Substitutions in a minibinder against an HTH hxlR-type domain-containing protein

The target was an HTH hxlR-type domain-containing protein.

Target sequence: MGGEVREPLRELQECGLPEALEVMGERWSFMILRASFNGLHHFEEFLNELGIARNILSNRLSRLVEHGILDREPHPDDRRRIEYRLTEKGFDLLPAMLALRQWGQKYGEDFVTTDPVLVDERDRLPVGPVAILSHDGRLLGPADLNMVARKDLPADKRDWQEGQLPNARTAWVDEDEGGAAVAAE

Starting binder sequence: SPKPKYYIDDFLAEAYLYANYGGEEIKKEFKELFKETYEYLKENGTEEDLKELIEIFKEAIKRR

Modelled complex:
Amino acid sequence: MGGEVREPLRELQECGLPEALEVMGERWSFMILRASFNGLHHFEEFLNELGIARNILSNRLSRLVEHGILDREPHPDDRRRIEYRLTEKGFDLLPAMLALRQWGQKYGEDFVTTDPVLVDERDRLPVGPVAILSHDGRLLGPADLNMVARKDLPADKRDWQEGQLPNARTAWVDEDEGGAAVAAE
Amino acid sequence: SPKPKYYIDDFLAEAYLYANYGGEEIKKEFKELFKETYEYLKENGTEEDLKELIEIFKEAIKRR
Repeated sequence: MGGEVREPLRELQECGLPEALEVMGERWSFMILRASFNGLHHFEEFLNELGIARNILSNRLSRLVEHGILDREPHPDDRRRIEYRLTEKGFDLLPAMLALRQWGQKYGEDFVTTDPVLVDERDRLPVGPVAILSHDGRLLGPADLNMVARKDLPADKRDWQEGQLPNARTAWVDEDEGGAAVAAE
Repeated sequence: SPKPKYYIDDFLAEAYLYANYGGEEIKKEFKELFKETYEYLKENGTEEDLKELIEIFKEAIKRR
């Protein structure tokens, strides 16, 4: 059932996943992203860390720069040297990378423990699972999900965007750790 | 103090950016980087380093 049609319906072709995979759909793309999150900025650092072939690394870096995941910046002390730094667009891929990491850890051959481990700095305990949230912050499982045409949304919510809260500030309650519900705009 | 190979590696990455996505801005920056890197390797590299840089440049121009 699921993806029974290999080509999506024409009205539903406005989907971000094919576009994301044009950028991140190759093995090394997420590995470079991980290295960038770990503070690597130079070609030789990526090369040594990843064990990637030189021409492949060059190609993947150029792609990440072209799509705005990394900025290419001249080194402050020598403009012939290049630093690669994550953009805001690149940082926004962190949840996707973590979901892939967690999936790999769970189903990989040697999933026993990660070292180093990613922690919540507040209490230095391992981060929890990457999760699907409703527009109101409730945890969702697969049985709670459906795909519908935008025209079938309630009229006053037809311009709501998947993956964004209707009021971005409401997801971030600025003073109450009790998790008080916040008003929609 | 960075090894000449690091400059060649950085140039190789720029060549891929130019060959695959070259516009007027990238084209200008790529040619200027070639000139500056060539002059650096002339003073600090070997003949083999210069040959490699030239070959990378030629390949990128051909792929455009």

Every structure and every change in binding described here was computed rather than measured.

The first design combined p.Glu14Asp in the binder's first helix with p.Glu29Gln in its second, and it came out ahead of the starting sequence in the prediction. Both glutamates had formed salt bridges with target Arg72. The shorter Asp14 kept its bridge, while neutral Gln29 made no consistent contact. A single acidic partner may have been enough for Arg72, though neither substitution was tested alone. Both were carried forward as the baseline.

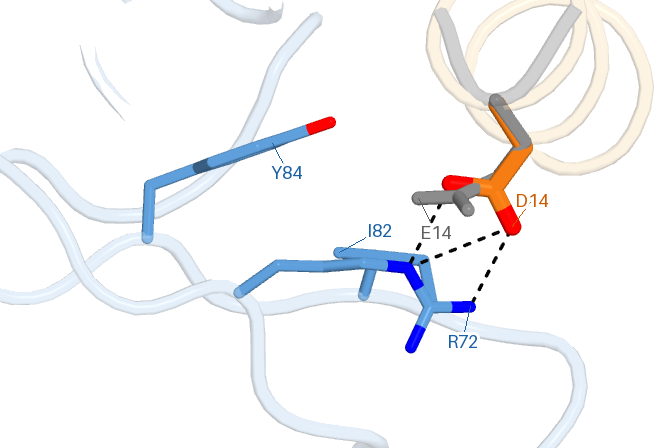
The p.Glu14Asp substitution, with the old side chain in gray, the new one in orange, and target Arg72, Ile82 and Tyr84 in blue. Here and below, any dashes link polar atoms that lie close in one sampled model; the text counts only contacts that most of the models share.

With p.Tyr6Asp, in the first helix, predicted affinity was far lower than for the baseline. Tyr6 had rested against target Glu44 and Arg81, and without it the binder could not be placed reliably. Aspartate removed a broad ring and probably brought a negative charge close to Glu44, either of which could have hurt. Tyr6 stayed.

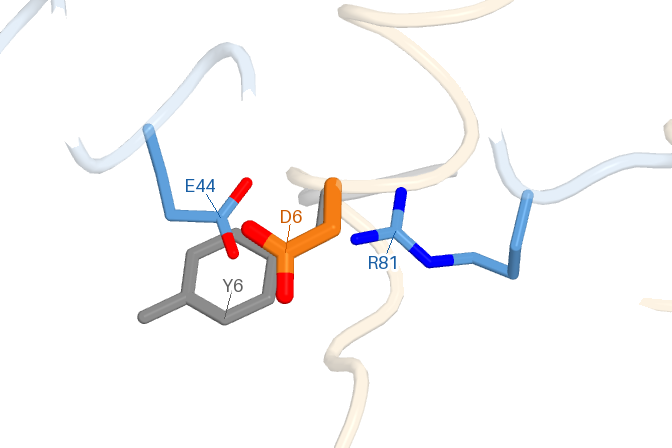
Binder p.Tyr6Asp beside target Glu44 and Arg81.

Further along that helix, p.Leu17Phe was predicted to bind much more weakly and was dropped. Leu17 had sat against target Ser62 and Val65, the latter a natural partner for an aliphatic side chain. The phenylalanine design had no dependable binding arrangement, perhaps because a rigid ring was too bulky for the spot.

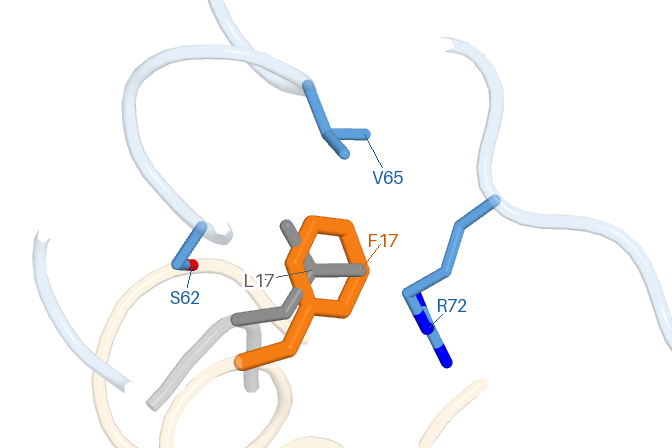
Binder p.Leu17Phe with target Ser62, Val65 and Arg72.

At the same position, p.Leu17Gln also fell far behind the baseline in the prediction, and the binder's placement was uncertain. Glutamine is close to leucine in size, so bulk alone could not explain both results. Its polar amide was probably a poor replacement for a hydrocarbon surface against target Val65.

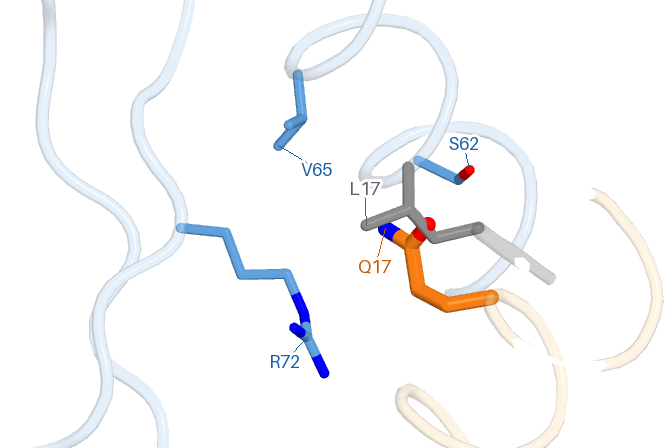
Target Ser62, Val65 and Arg72 around binder p.Leu17Gln.

Pairing p.Leu17Trp with p.Leu33Phe, in the second helix, gave a far lower predicted affinity, and neither was kept. Leu33 had lain against target Arg80, but no trustworthy complex emerged to show what either new ring did. Crowding at position 17 would fit the earlier phenylalanine result, although position 33 may have contributed.

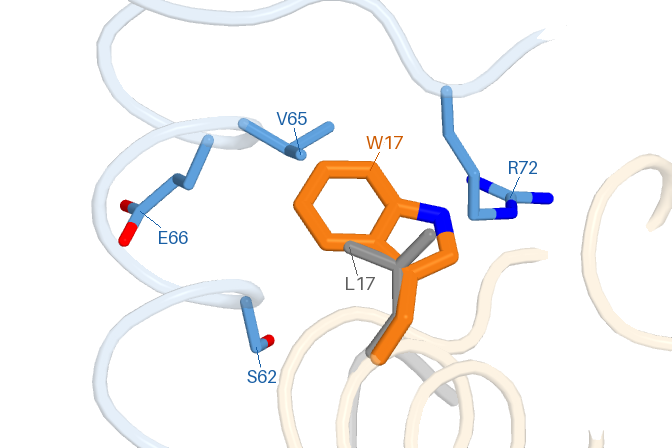
Binder p.Leu17Trp near target Ser62, Val65, Glu66 and Arg72.

The design carrying p.Tyr6Lys and p.Tyr16Gln, both in the first helix, was predicted to bind far more weakly and was set aside. Tyr16 had covered target Asn55, Ser58 and Asn59, while Tyr6 met Glu44 and Arg81. Replacing both rings with flexible polar chains left the binding mode unresolved. Lost packing was a plausible cause, but it could not be assigned to either site.

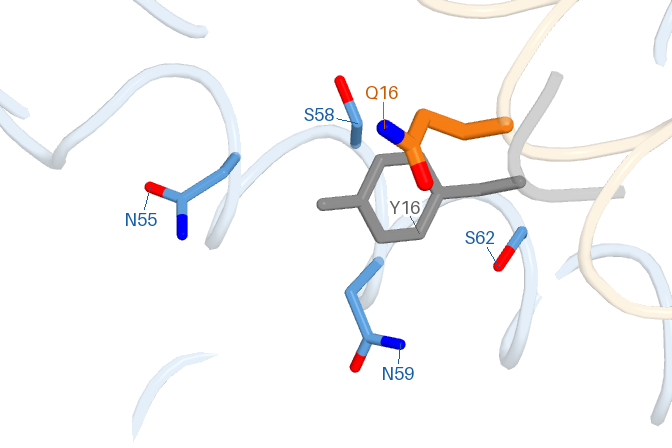
Binder p.Tyr16Gln facing target Asn55, Ser58, Asn59 and Ser62.

Next, p.Leu12Ala in the first helix made the binder much less likely to bind, by the model. Leu12 had leaned on target Arg54 and Ser58, and the alanine design had no convincing position on the target. A methyl group was probably too short to maintain that packing, and the baseline kept its leucine.

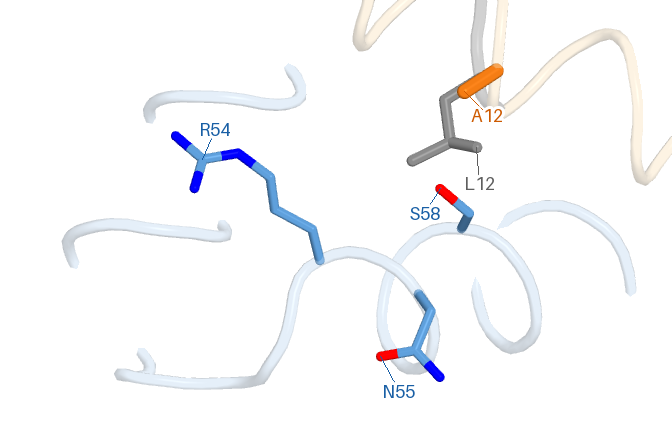
Binder p.Leu12Ala with target Arg54, Asn55 and Ser58.

In the second helix, p.Glu36Asp came out far ahead in the prediction and joined the baseline. In the previous baseline, Glu36 had only lain against target Arg80. Asp36 preserved that contact and made a salt bridge with Arg79, while binder Gln29 came into contact with target Arg72. The charge was unchanged, so the shorter, less flexible side chain presumably held its carboxylate in a better place for this arginine-rich loop.

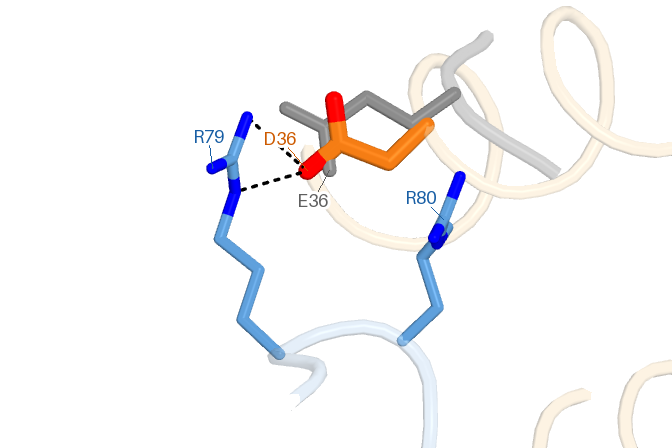
Binder p.Glu36Asp beside target Arg79 and Arg80.

Predicted affinity dropped sharply with p.Asp9Pro, which was discarded. From the first helix, Asp9 had touched target Phe43 and formed a salt bridge with Arg54. Proline has no charge to offer and lacks the backbone hydrogen that a helix uses for hydrogen bonding. Either feature might explain why the complex could no longer be modelled with confidence.

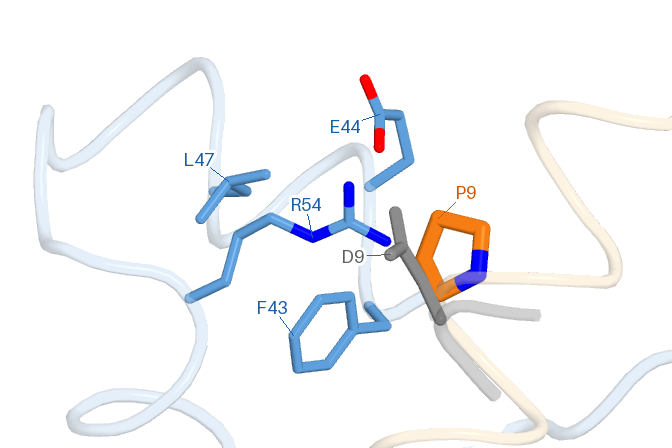
Binder p.Asp9Pro near target Phe43, Glu44, Leu47 and Arg54.

Together, p.Asp9Trp and p.Leu12Tyr were predicted to bind much more weakly, leaving the baseline unchanged. Trp9 spread across target Phe43, Glu44, Leu47 and Arg54, and Tyr12 reached Asn55 as well as Arg54 and Ser58. However, the salt bridge from position 9 was gone. Binder Asn20 also lost its hydrogen bonds to target Asn59 and Ser62, and binder Gln29 lost touch with Arg72. Broader packing apparently did not make up for these losses.

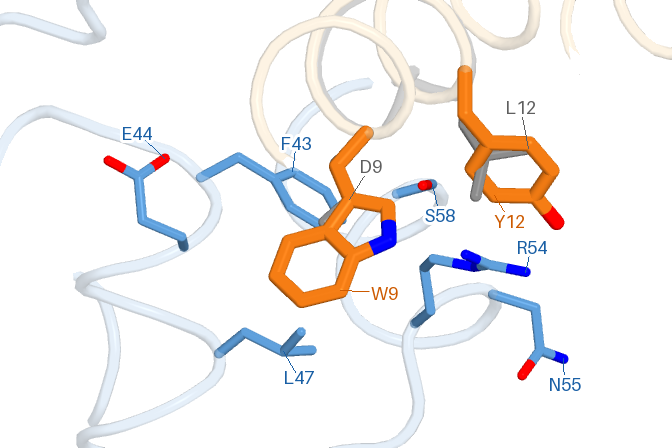
Binder p.Asp9Trp and p.Leu12Tyr with target Phe43, Glu44, Leu47, Arg54, Asn55 and Ser58.

A design with p.Tyr7Asp in the first helix and p.Thr37Glu in the second landed far behind in the prediction and was not retained. Tyr7 had hydrogen-bonded to target Asp78 and nestled against Asp78, Arg80 and Arg81, whereas Thr37 only grazed Arg80. The new complex was too uncertain to interpret. Trading the ring for a negative charge near Asp78 seemed the likelier problem, but the substitutions were not separated.

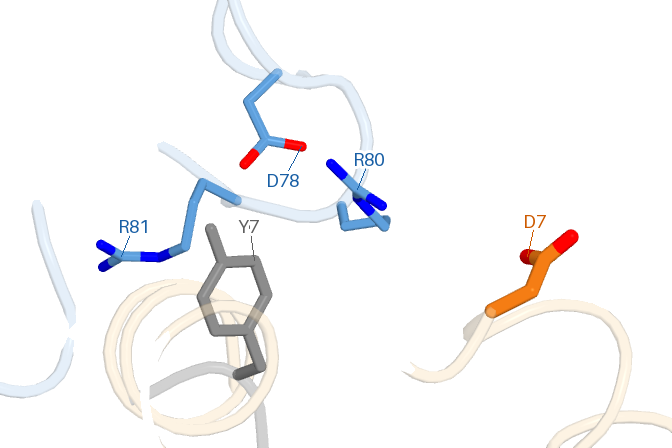
Binder p.Tyr7Asp, superimposed on the earlier design's pose, with target Asp78, Arg80 and Arg81.

Combining p.Tyr21Lys in the first helix with p.Leu33Ile in the second made binding far less likely, by the model, and both were dropped. Tyr21 had lain across target Ser62, Arg63 and Glu66, but Lys21 merely brushed Glu66. Ile33 gave up leucine's contact with target Arg80 and hardly reached Arg72. Both sites lost packing, so either could have contributed.

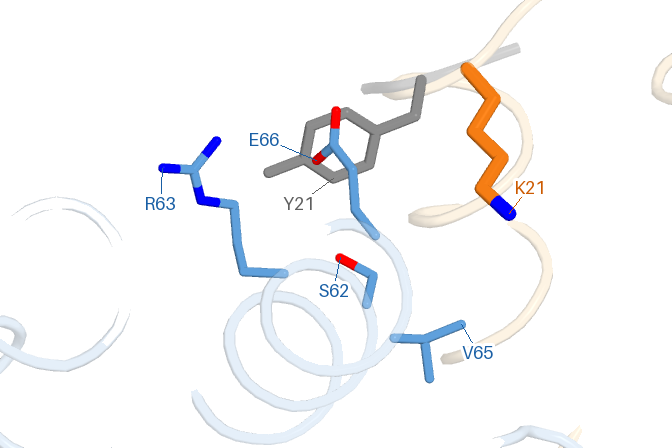
Binder p.Tyr21Lys near target Ser62, Arg63, Val65 and Glu66.

On its own, p.Tyr16Leu gave a much lower predicted affinity than the baseline. Tyr16 had been hydrogen-bonded to target Asn55 while covering Asn55, Ser58 and Asn59, and the leucine design found no reliable fit. This polar patch seemed to suit a flat ring with a hydroxyl group, and leucine offers neither. Tyr16 remained.

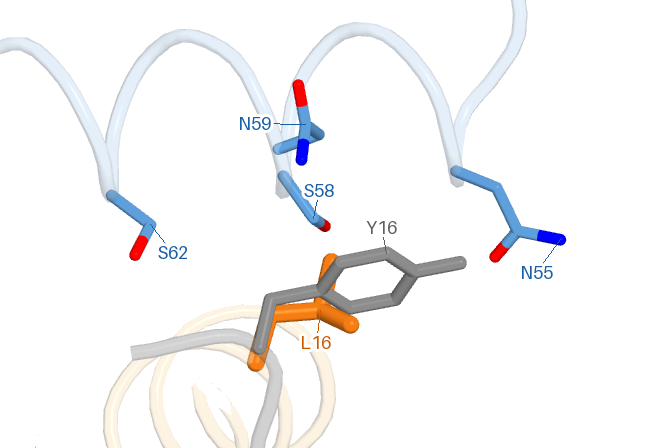
Target Asn55, Ser58, Asn59 and Ser62 around binder p.Tyr16Leu.

With p.Lys31Phe, in the second helix, the binder was predicted to bind more tightly, and this design became the baseline. Neither lysine nor phenylalanine made lasting contact with the target, so the contacts did not explain the gain. An effect on the binder's own fold was possible, but only a guess.

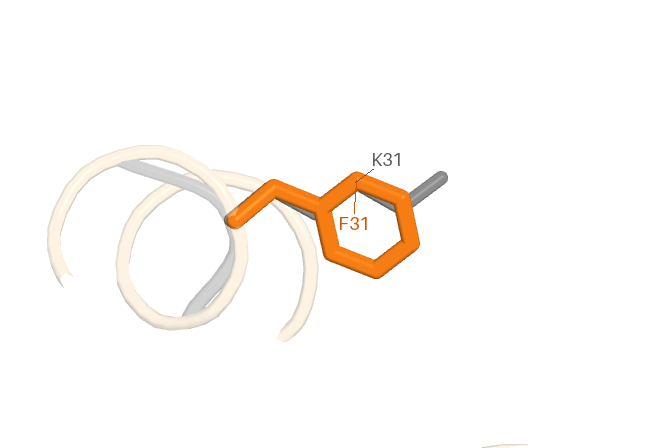
Binder p.Lys31Phe, with no target residue close enough to be drawn.

The p.Tyr21Glu design came out behind that baseline in the prediction and was not adopted. Glu21 held none of the tyrosine's contacts with target Ser62, Arg63 and Glu66, although binder Leu12 picked up contact with target Ser58. An acid could in principle have paired with Arg63, but no stable pairing appeared.

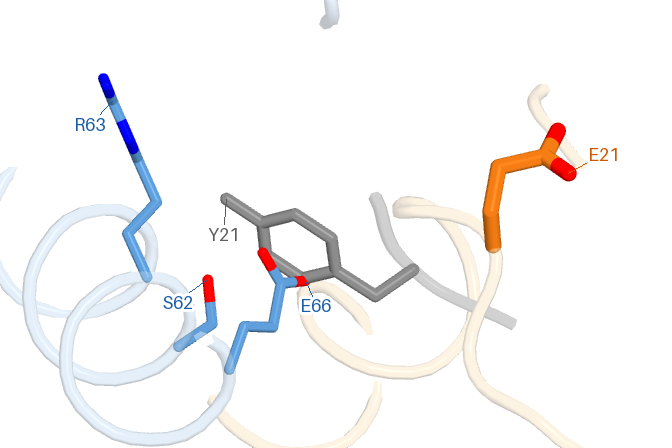
Binder p.Tyr21Glu with target Ser62, Arg63 and Glu66.

Tested alone, p.Tyr21Lys lowered predicted affinity too, so Tyr21 stayed. Lys21 did not settle against the target. Binder Leu12 again gained Ser58, but Tyr16 lost its packing with target Asn55 and Asn20 its hydrogen bond to target Asn59. Since either charge fell short, the ring's surface probably mattered more than charge pairing. The drop was smaller than when p.Leu33Ile was included, hinting that Leu33 mattered as well, though the baselines differed.

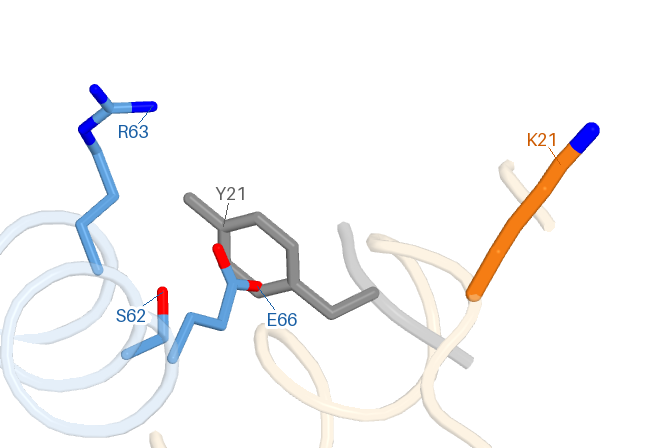
Binder p.Tyr21Lys beside target Ser62, Arg63 and Glu66.

Predicted affinity was essentially unchanged by p.Tyr40Trp in the second helix, and the baseline kept its tyrosine. Both rings rested against target Arg80. Aromatic faces often pack well against arginine, and the larger one apparently added nothing here.

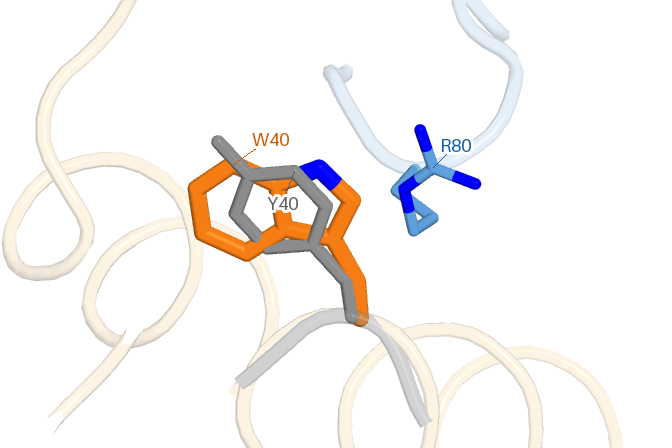
Binder p.Tyr40Trp next to target Arg80.

The best design overall carried p.Glu14Asp, p.Glu29Gln, p.Lys31Phe and p.Glu36Asp. It was predicted to bind far more tightly than the starting binder, and its interface was modelled with confidence.

Final binder sequence: SPKPKYYIDDFLADAYLYANYGGEEIKKQFFELFKDTYEYLKENGTEEDLKELIEIFKEAIKRR

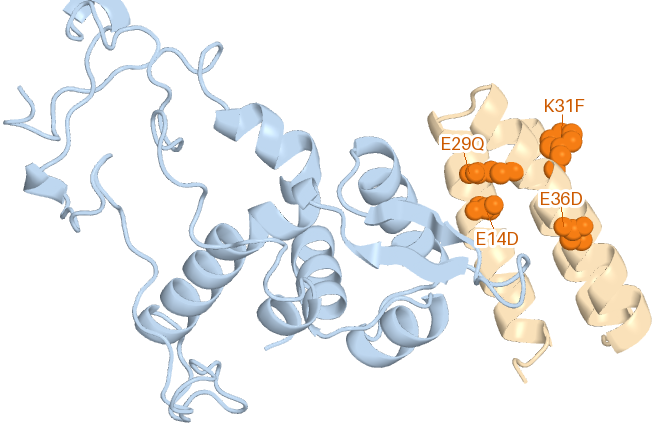
The whole final complex, with the target in pale blue, the binder in pale orange and the side chains that differ from the start as orange spheres.

Overall, the predictions favored a binder that met this target's arginines with well-placed acids. Binder Asp9 and Glu52 paired with target Arg54, Asp10 with Arg81, Asp14 with Arg72, and Asp36 with Arg79. Aspartate was clearly preferred to glutamate at position 36, whereas Asp14 was tested only together with Gln29. Binder Asp10 also hydrogen-bonded to the backbone of target Ile82, and binder Asn20 to target Asn59 and Ser62, but Asp10, Asn20 and Glu52 were never varied.

Around those charges, the predictions favored close packing from the binder's first helix, with tyrosines at 6, 16 and 21, probably tyrosine at 7, and leucines at 12 and 17. In the second helix, Leu33 seemed worth keeping against target Arg80, position 40 accepted either tyrosine or tryptophan, and Phe31 helped for reasons the contacts did not reveal. The substitutions to avoid, by the model, were replacing the first helix's interface tyrosines with charged or non-aromatic residues, shrinking Leu12, making position 17 aromatic or polar, putting proline at 9, and placing large rings at 9 and 12 together.